Client: The target is acylphosphatase from Microbacteriaceae: MKRVHIIVTGTVQGVGFRYATKAEAERLGVTGWVRNVGSDRVEAEVQGDDDRVDEMQRWLQHGPPYAAVERINVGDAAIVDGEERFRILRTE

The starting design is an 80-residue minibinder: RVLSKAELEREIERRMAQILEEAIRREATPREFLRAMEDYLDSVGAEDEFFTRIFAETFARFMAAHERRMRRLGFLPKKR

Co-folded model of the target and the binder:
Amino acid sequence: MKRVHIIVTGTVQGVGFRYATKAEAERLGVTGWVRNVGSDRVEAEVQGDDDRVDEMQRWLQHGPPYAAVERINVGDAAIVDGEERFRILRTE
Amino acid sequence: RVLSKAELEREIERRMAQILEEAIRREATPREFLRAMEDYLDSVGAEDEFFTRIFAETFARFMAAHERRMRRLGFLPKKR
């Protein structure tokens, strides 16, 4: 089990990226969250079995059909105990 | 006035249907429609599970209409 922190940069807002991310996370059985940051980024944390997190990370390099990912930055994050779902966090 | 959860969701469904109708009428691209849906849903702050469901349902309806239009214009094969 591992957790990663991910920043996706590009044409990634306004293209359904967050909603597709949640759907893919649920398909893979990983937990965490996703949110928009600024005007050109999506930020996520993804937690689960190592192979599932790796697969989620690979999916995030491309995103949904109308996204254009220019960069992806990945770092380690501390495990969050008891996390049971993948959520879209609101931008307030 | 504070809406109940059910009242809020019904209002969001109604507004999403209006956004869909306008997008079809104006012949919006899929990307323009996706942006309109995201902008609206961000502004209302609906619950996560509801957002995912309404987004998927509404986008599917838009894509069906968009696909019909592309066929009329000769960009996709006609259905048999």
């Amino acid at each position: 089990m591992k957790r990663v922190h991910i920043i996706v940069t590009g044409t990634v807002q306004g293209v359904g990226f967050r909603y597709a991310t949640k759907a893919e996370a649920e398909r893979l059985g990983v937990t965490g969250w996703v949110r928009n940051v600024g005007s050109d980024r999506v930020e996520a944390e993804v937690q689960g079995d190592d192979d599932r997190v790796d697969e989620m990370q690979r999916w995030l390099q491309h995103g949904p059909p109308y996204a254009a990912v220019e960069r992806i930055n990945v770092g380690d994050a501390a495990i969050v105990d008891g996390e049971e779902r993948f959520r879209i966090l609101r931008t307030e | 006035r504070v809406l109940s959860k059910a009242e809020l969701e019904r209002e969001i469904e109604r507004r999403m249907a209006q956004i869909l109708e306008e997008a079809i009428r104006r012949e919006a691209t899929p990307r323009e429609f996706l942006r309109a849906m995201e902008d609206y849903l961000d502004s209302v702050g609906a619950e996560d599970e509801f957002f995912t469901r309404i987004f998927a349902e509404t986008f599917a309806r838009f894509m069906a209409a968009h696909e019909r239009r592309m066929r009329r214009l000769g960009f996709l094969p006609k259905k048999r």

Consultant: All the structures and binding changes here come from computer prediction, with nothing measured in the lab.

Client: What happens with L34P, A46E and D48R?

Consultant: This candidate is predicted to be damaging. In the binder's second helix, Leu34 rests against target Val15 and Tyr66; proline loses both and may distort the helix. In the third helix, Asp48 pairs with target Lys22, a salt bridge arginine cannot make. Glu46, in the loop between them, gains target Ile88, but the binder shifts. The start remains the parent sequence.

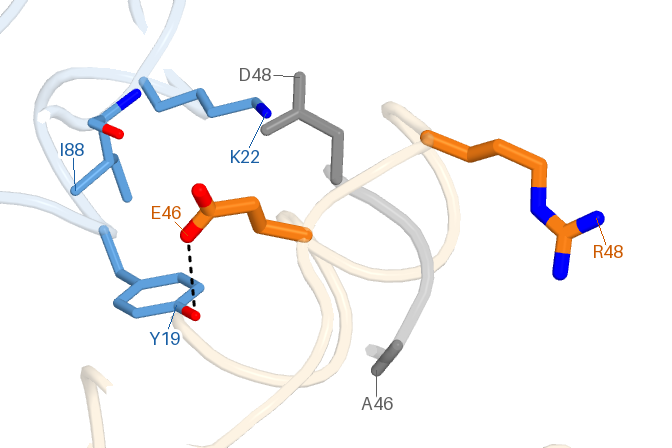
D48R and A46E near target Tyr19, Lys22 and Ile88, with the old binder overlaid on the new pose (old side chains gray, new orange, target residues blue). The close-ups each come from a single predicted structure, whose polar contacts are dashed; the discussion ignores those that don't recur across predictions.

Client: What about L34R, R35Y and E38K, all in the second helix?

Consultant: They are expected to hurt badly, leaving no reliable binding pose. Binder Glu38 normally hydrogen-bonds to the backbone of target Gly14, Val15 and Gly16 and pairs with target Arg18. That site probably favors a negative charge, which lysine reverses. Binder Leu34 and Arg35 touch the same loop, so the blame may be shared.

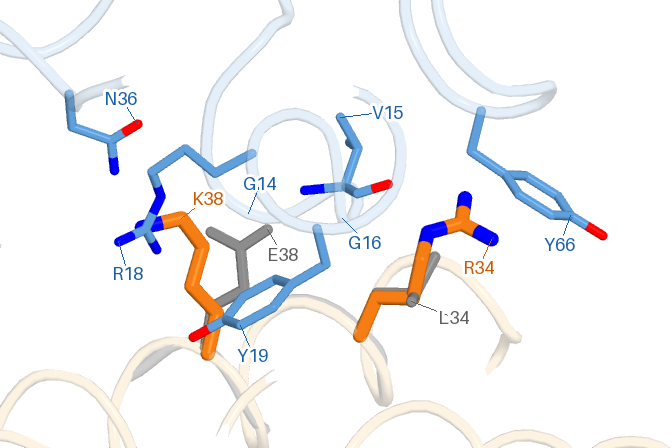
E38K and L34R overlaid on the earlier pose, near target Gly14 to Gly16, Arg18 and Tyr66.

Client: And the hydrophobic swaps L34F, L41V and F55L?

Consultant: The set is predicted to be very damaging, with no dependable placement. The binder's Leu41 (second helix) and Phe55 (third) both lean on target Tyr19. Smaller side chains may cover that ring poorly, while phenylalanine adds bulk where Leu34 meets target Val15.

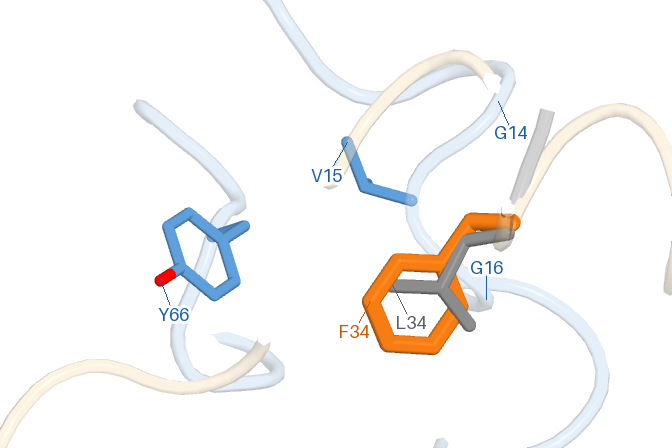
L34F beside target Gly14, Val15, Gly16 and Tyr66.

Client: How does E38Y with D48E fare?

Consultant: It is expected to hurt severely, and the pose becomes uncertain. Tyrosine puts a large neutral ring where binder Glu38 meets the target's backbone and Arg18. That seems a likelier cause than lengthening binder Asp48, which keeps its charge.

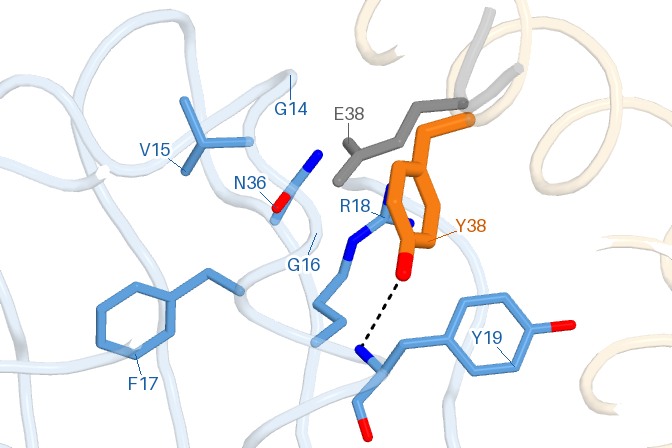
E38Y beside the target's Gly14 to Tyr19 stretch and Asn36.

Client: Suppose the swaps are D42Q and F59I.

Consultant: That pair is predicted to be highly damaging, with no trustworthy complex. Asp42, in the binder's second helix, forms another salt bridge to target Arg18, which neutral glutamine cannot keep. Phe59, in the third, only grazes target Tyr66, though isoleucine might disturb the binder's own packing.

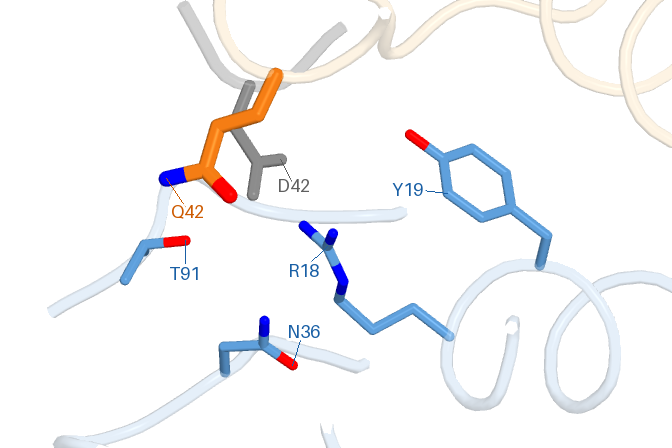
D42Q near target Arg18, Tyr19 and Asn36.

Client: What do E47D, D48E and E49D do?

Consultant: They are predicted to be advantageous, and become part of the parent sequence. Binder Glu48 still touches target Lys22, Arg87 and Ile88, while the salt bridge to Lys22 passes to binder Asp49, despite the like charge of target Glu26 nearby. Asp47, in the binder's loop, has no lasting contact. Binder Arg31 and Phe59 also settle against target Tyr66, so the acids may simply seat the helices better.

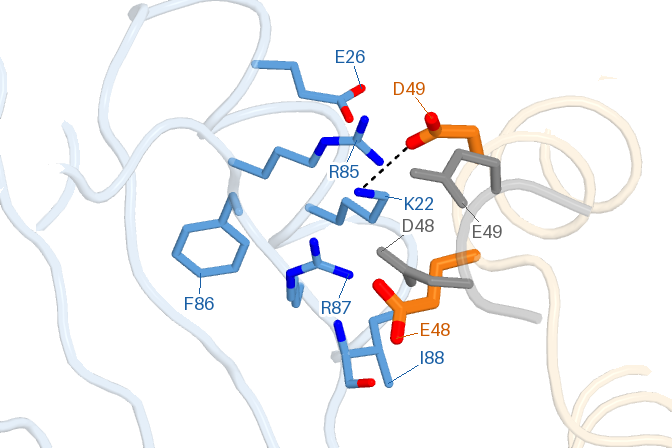
D48E and E49D near target Lys22, Glu26, Arg85, Arg87 and Ile88.

Client: On that parent, what about R31H, E38K and F55I?

Consultant: These are expected to hurt greatly, and no convincing pose emerges. The binder's Arg31, in the second helix, lies against target Tyr66, and its Phe55 against target Gly16 and Tyr19. Both replacements have less reach, and lysine at 38 again brings a positive charge toward target Arg18.

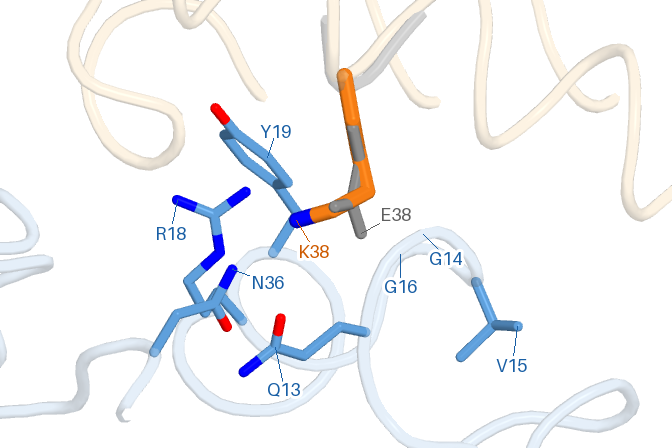
E38K overlaid on the earlier pose, near target Gln13 to Gly16, Arg18 and Tyr19.

Client: And L34Y, E38D and F55I?

Consultant: Here too the swaps are predicted to be very damaging, leaving the placement unresolved. Aspartate keeps binder Glu38's charge but is one carbon shorter, perhaps too short to reach the target's backbone. With a bulkier residue at 34 and the ring gone from 55, length alone cannot be blamed.

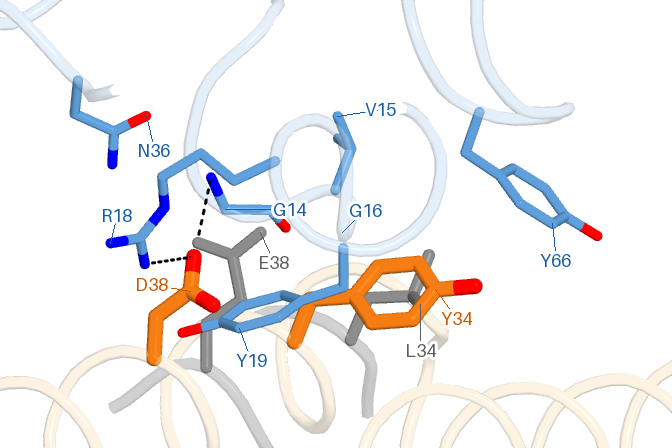
E38D and L34Y near target Gly14 to Gly16, Arg18 and Tyr66.

Client: What comes of E48M with F59E?

Consultant: The pair is expected to help, and joins the parent sequence. Both positions actually lose contact: binder Met48 only brushes target Lys22, and binder Glu59 leaves target Tyr66. Their neighbors may compensate, as binder Asp47 moves against Lys22, Asp49 pairs with target Arg85, and Asp42 hydrogen-bonds to target Tyr19.

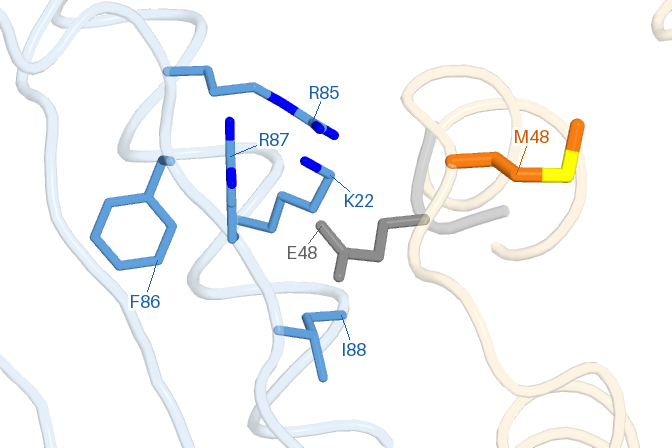
E48M near target Lys22, Arg85, Arg87 and Ile88.

Client: How about E38Y and F55H?

Consultant: They are predicted to be severely damaging, with no credible pose. Binder Glu38 now hydrogen-bonds to the backbone of target Gly14, Gly16 and Phe17, a snug site that probably cannot take tyrosine. Histidine keeps a ring at binder position 55, but a smaller, more polar one to set against target Tyr19.

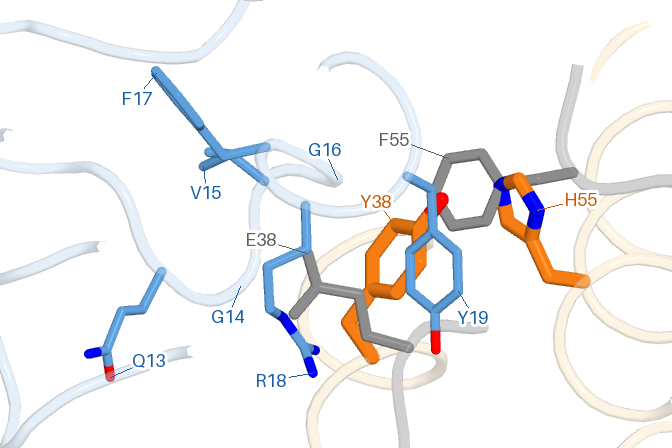
E38Y and F55H beside the target's Gln13 to Tyr19 stretch.

Client: What if G45E is combined with M48E?

Consultant: That is predicted to be tolerated, with about the same result, so the parent sequence stays. Glu45, in the binder's loop, gains a salt bridge to target Arg90, and binder Glu48 pairs with target Lys22, Arg85 and Arg87. However, binder Asp47 gives up Lys22 and Asp42 loses its bond to target Tyr19, so gains and losses may cancel.

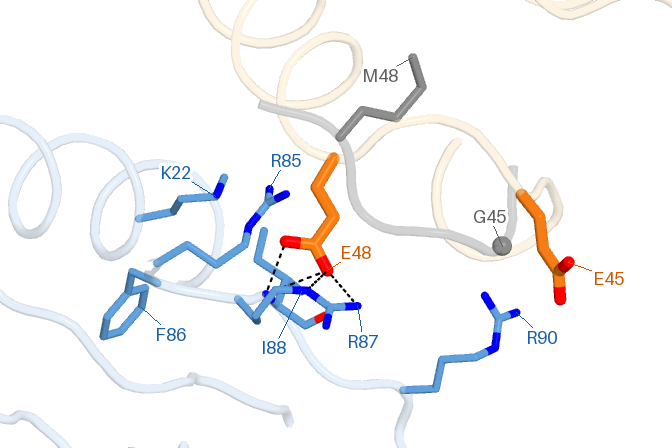
M48E and G45E near target Lys22, Arg85, Arg87 and Arg90.

Client: And E38K, L41V and F55Q?

Consultant: This candidate is expected to hurt badly and has no reliable docking position. It reverses the charge facing target Arg18 and trims the binder's Leu41 and Phe55, which both cover target Tyr19. Electrostatics and hydrophobic packing probably suffer together.

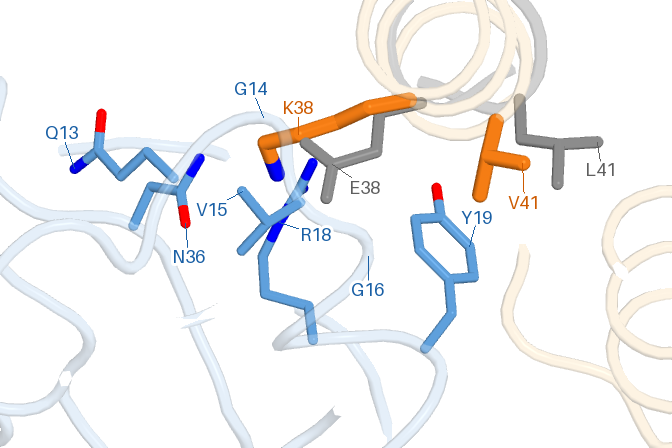
E38K and L41V overlaid on the earlier pose, near target Gly14 to Gly16, Arg18 and Tyr19.

Client: What about L34F, D47E and F51H?

Consultant: They are predicted to be damaging. Binder Phe34 keeps leucine's partners, target Val15 and Tyr66. But binder Glu47 loses aspartate's salt bridges to target Lys22 and Arg85 and its bond to the backbone of target Ile88. In the binder's third helix, His51 only skims target Tyr19, where phenylalanine sat firmly. Binder Glu38 also loses some contacts, so the cost is plausibly spread around.

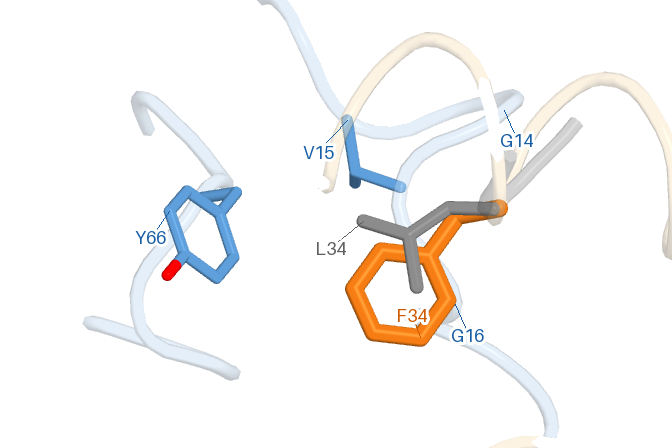
L34F beside target Gly14, Val15, Gly16 and Tyr66.

Client: How do M48D, D49E and M63W turn out?

Consultant: They are expected to hurt a great deal. Binder Glu49 loses aspartate's salt bridges to target Lys22 and Arg85 yet stays near the negative target Glu26, and binder Asp48 hardly reaches Lys22. Farther along the third helix, Trp63 touches target Tyr66 as methionine did, while binder Phe51 leaves target Tyr19. Placement of the acids seems to matter beyond their total charge.

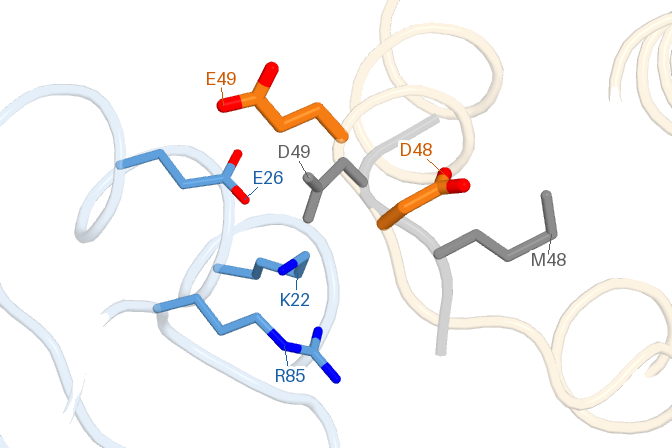
D49E and M48D near target Lys22, Glu26 and Arg85.

Client: Suppose it is M48E, F51L and T52D.

Consultant: This combination is predicted to be advantageous and becomes the parent sequence. Binder Glu48 pairs with target Lys22, Arg85 and Arg87. In the same helix, Asp52 trades threonine's hydrogen bond to target Glu26 for a salt bridge to Lys22, though Glu26 remains close. Binder Leu51 has only slight contact with target Tyr19. The charge pairing may outweigh the lost packing, but M48E with G45E brought no gain, so its companions probably matter.

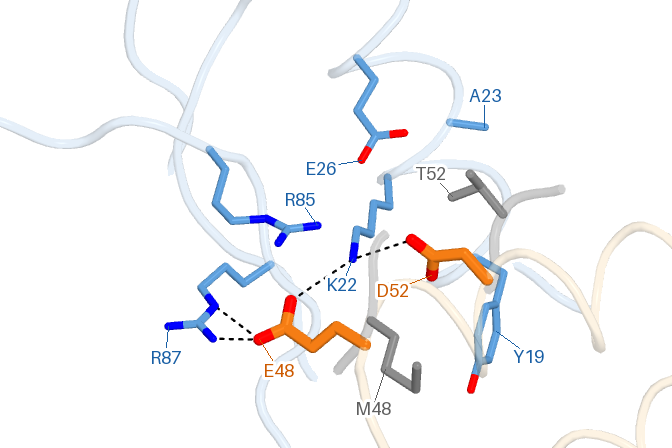
T52D and M48E near target Tyr19, Lys22, Glu26, Arg85 and Arg87.

Client: What happens with L41A, E48M and D52T?

Consultant: They are expected to hurt heavily. Binder Ala41 and Met48 both nestle against target Tyr19, and Thr52 against target Lys22 and Ala23, but the salt bridges from 48 and 52 vanish. Since Met48 and Thr52 served in an earlier parent, the harm may depend on having the smaller Ala41 and Leu51 nearby.

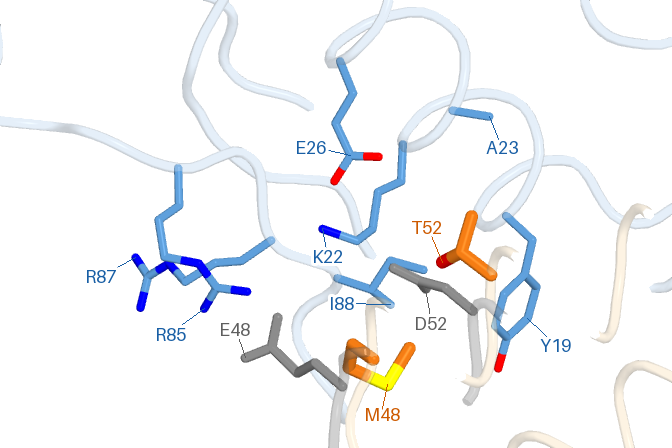
E48M and D52T near target Tyr19, Lys22, Ala23, Arg85 and Arg87.

Client: And R31E, E38K and L51N?

Consultant: The trio is predicted to be very damaging, and the binder adopts another pose. Its Lys38 abandons the target's glycine-rich loop and Arg18 for Tyr66, while its Asn51 ends up at target Gly14. Binder Glu31 loses arginine's hydrogen bond to the Tyr66 backbone. This fits Glu38 acting as an anchor, although it is never swapped alone.

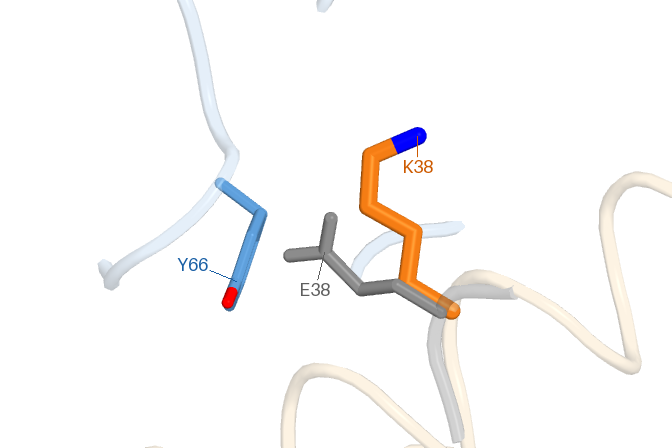
E38K near target Tyr66, with the old binder overlaid on the new pose.

Client: Which design comes out best overall?

Consultant: The one carrying E47D, D48E, E49D, F51L, T52D and F59E. It is predicted to be far better than the start, with a confidently modelled interface: RVLSKAELEREIERRMAQILEEAIRREATPREFLRAMEDYLDSVGADEDFLDRIFAETEARFMAAHERRMRRLGFLPKKR

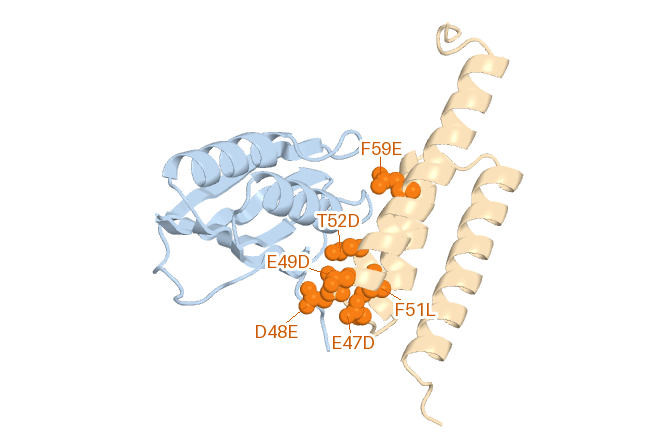
The final complex, with the target pale blue, the binder pale orange and side chains that differ from the start as orange spheres.

Client: So what does this target want from a binder?

Consultant: The predictions favor glutamate at binder position 38, reaching the backbone of target Gly14, Gly16 and Phe17 and pairing with Arg18, supported by binder Asp42. They favor hydrophobic cover alongside: binder Pro30, Leu34 and Met63 on target Tyr66, with Leu34 also on Val15, and binder Phe55 on target Tyr19. The binder's Arg31 and Arg35 add hydrogen bonds to the target's backbone. They also favor well-placed acids, binder Glu48, Asp49 and Asp52, facing the positive patch of target Lys22, Arg85 and Arg87, though the best residue at 48 depends on its neighbors.

They argue against positive, bulky or shorter residues at 38, neutralizing 42, shrinking 41 or 55, and placing proline at 34 or arginine at 48. Every swap comes in a group, so these preferences are inferred from combinations.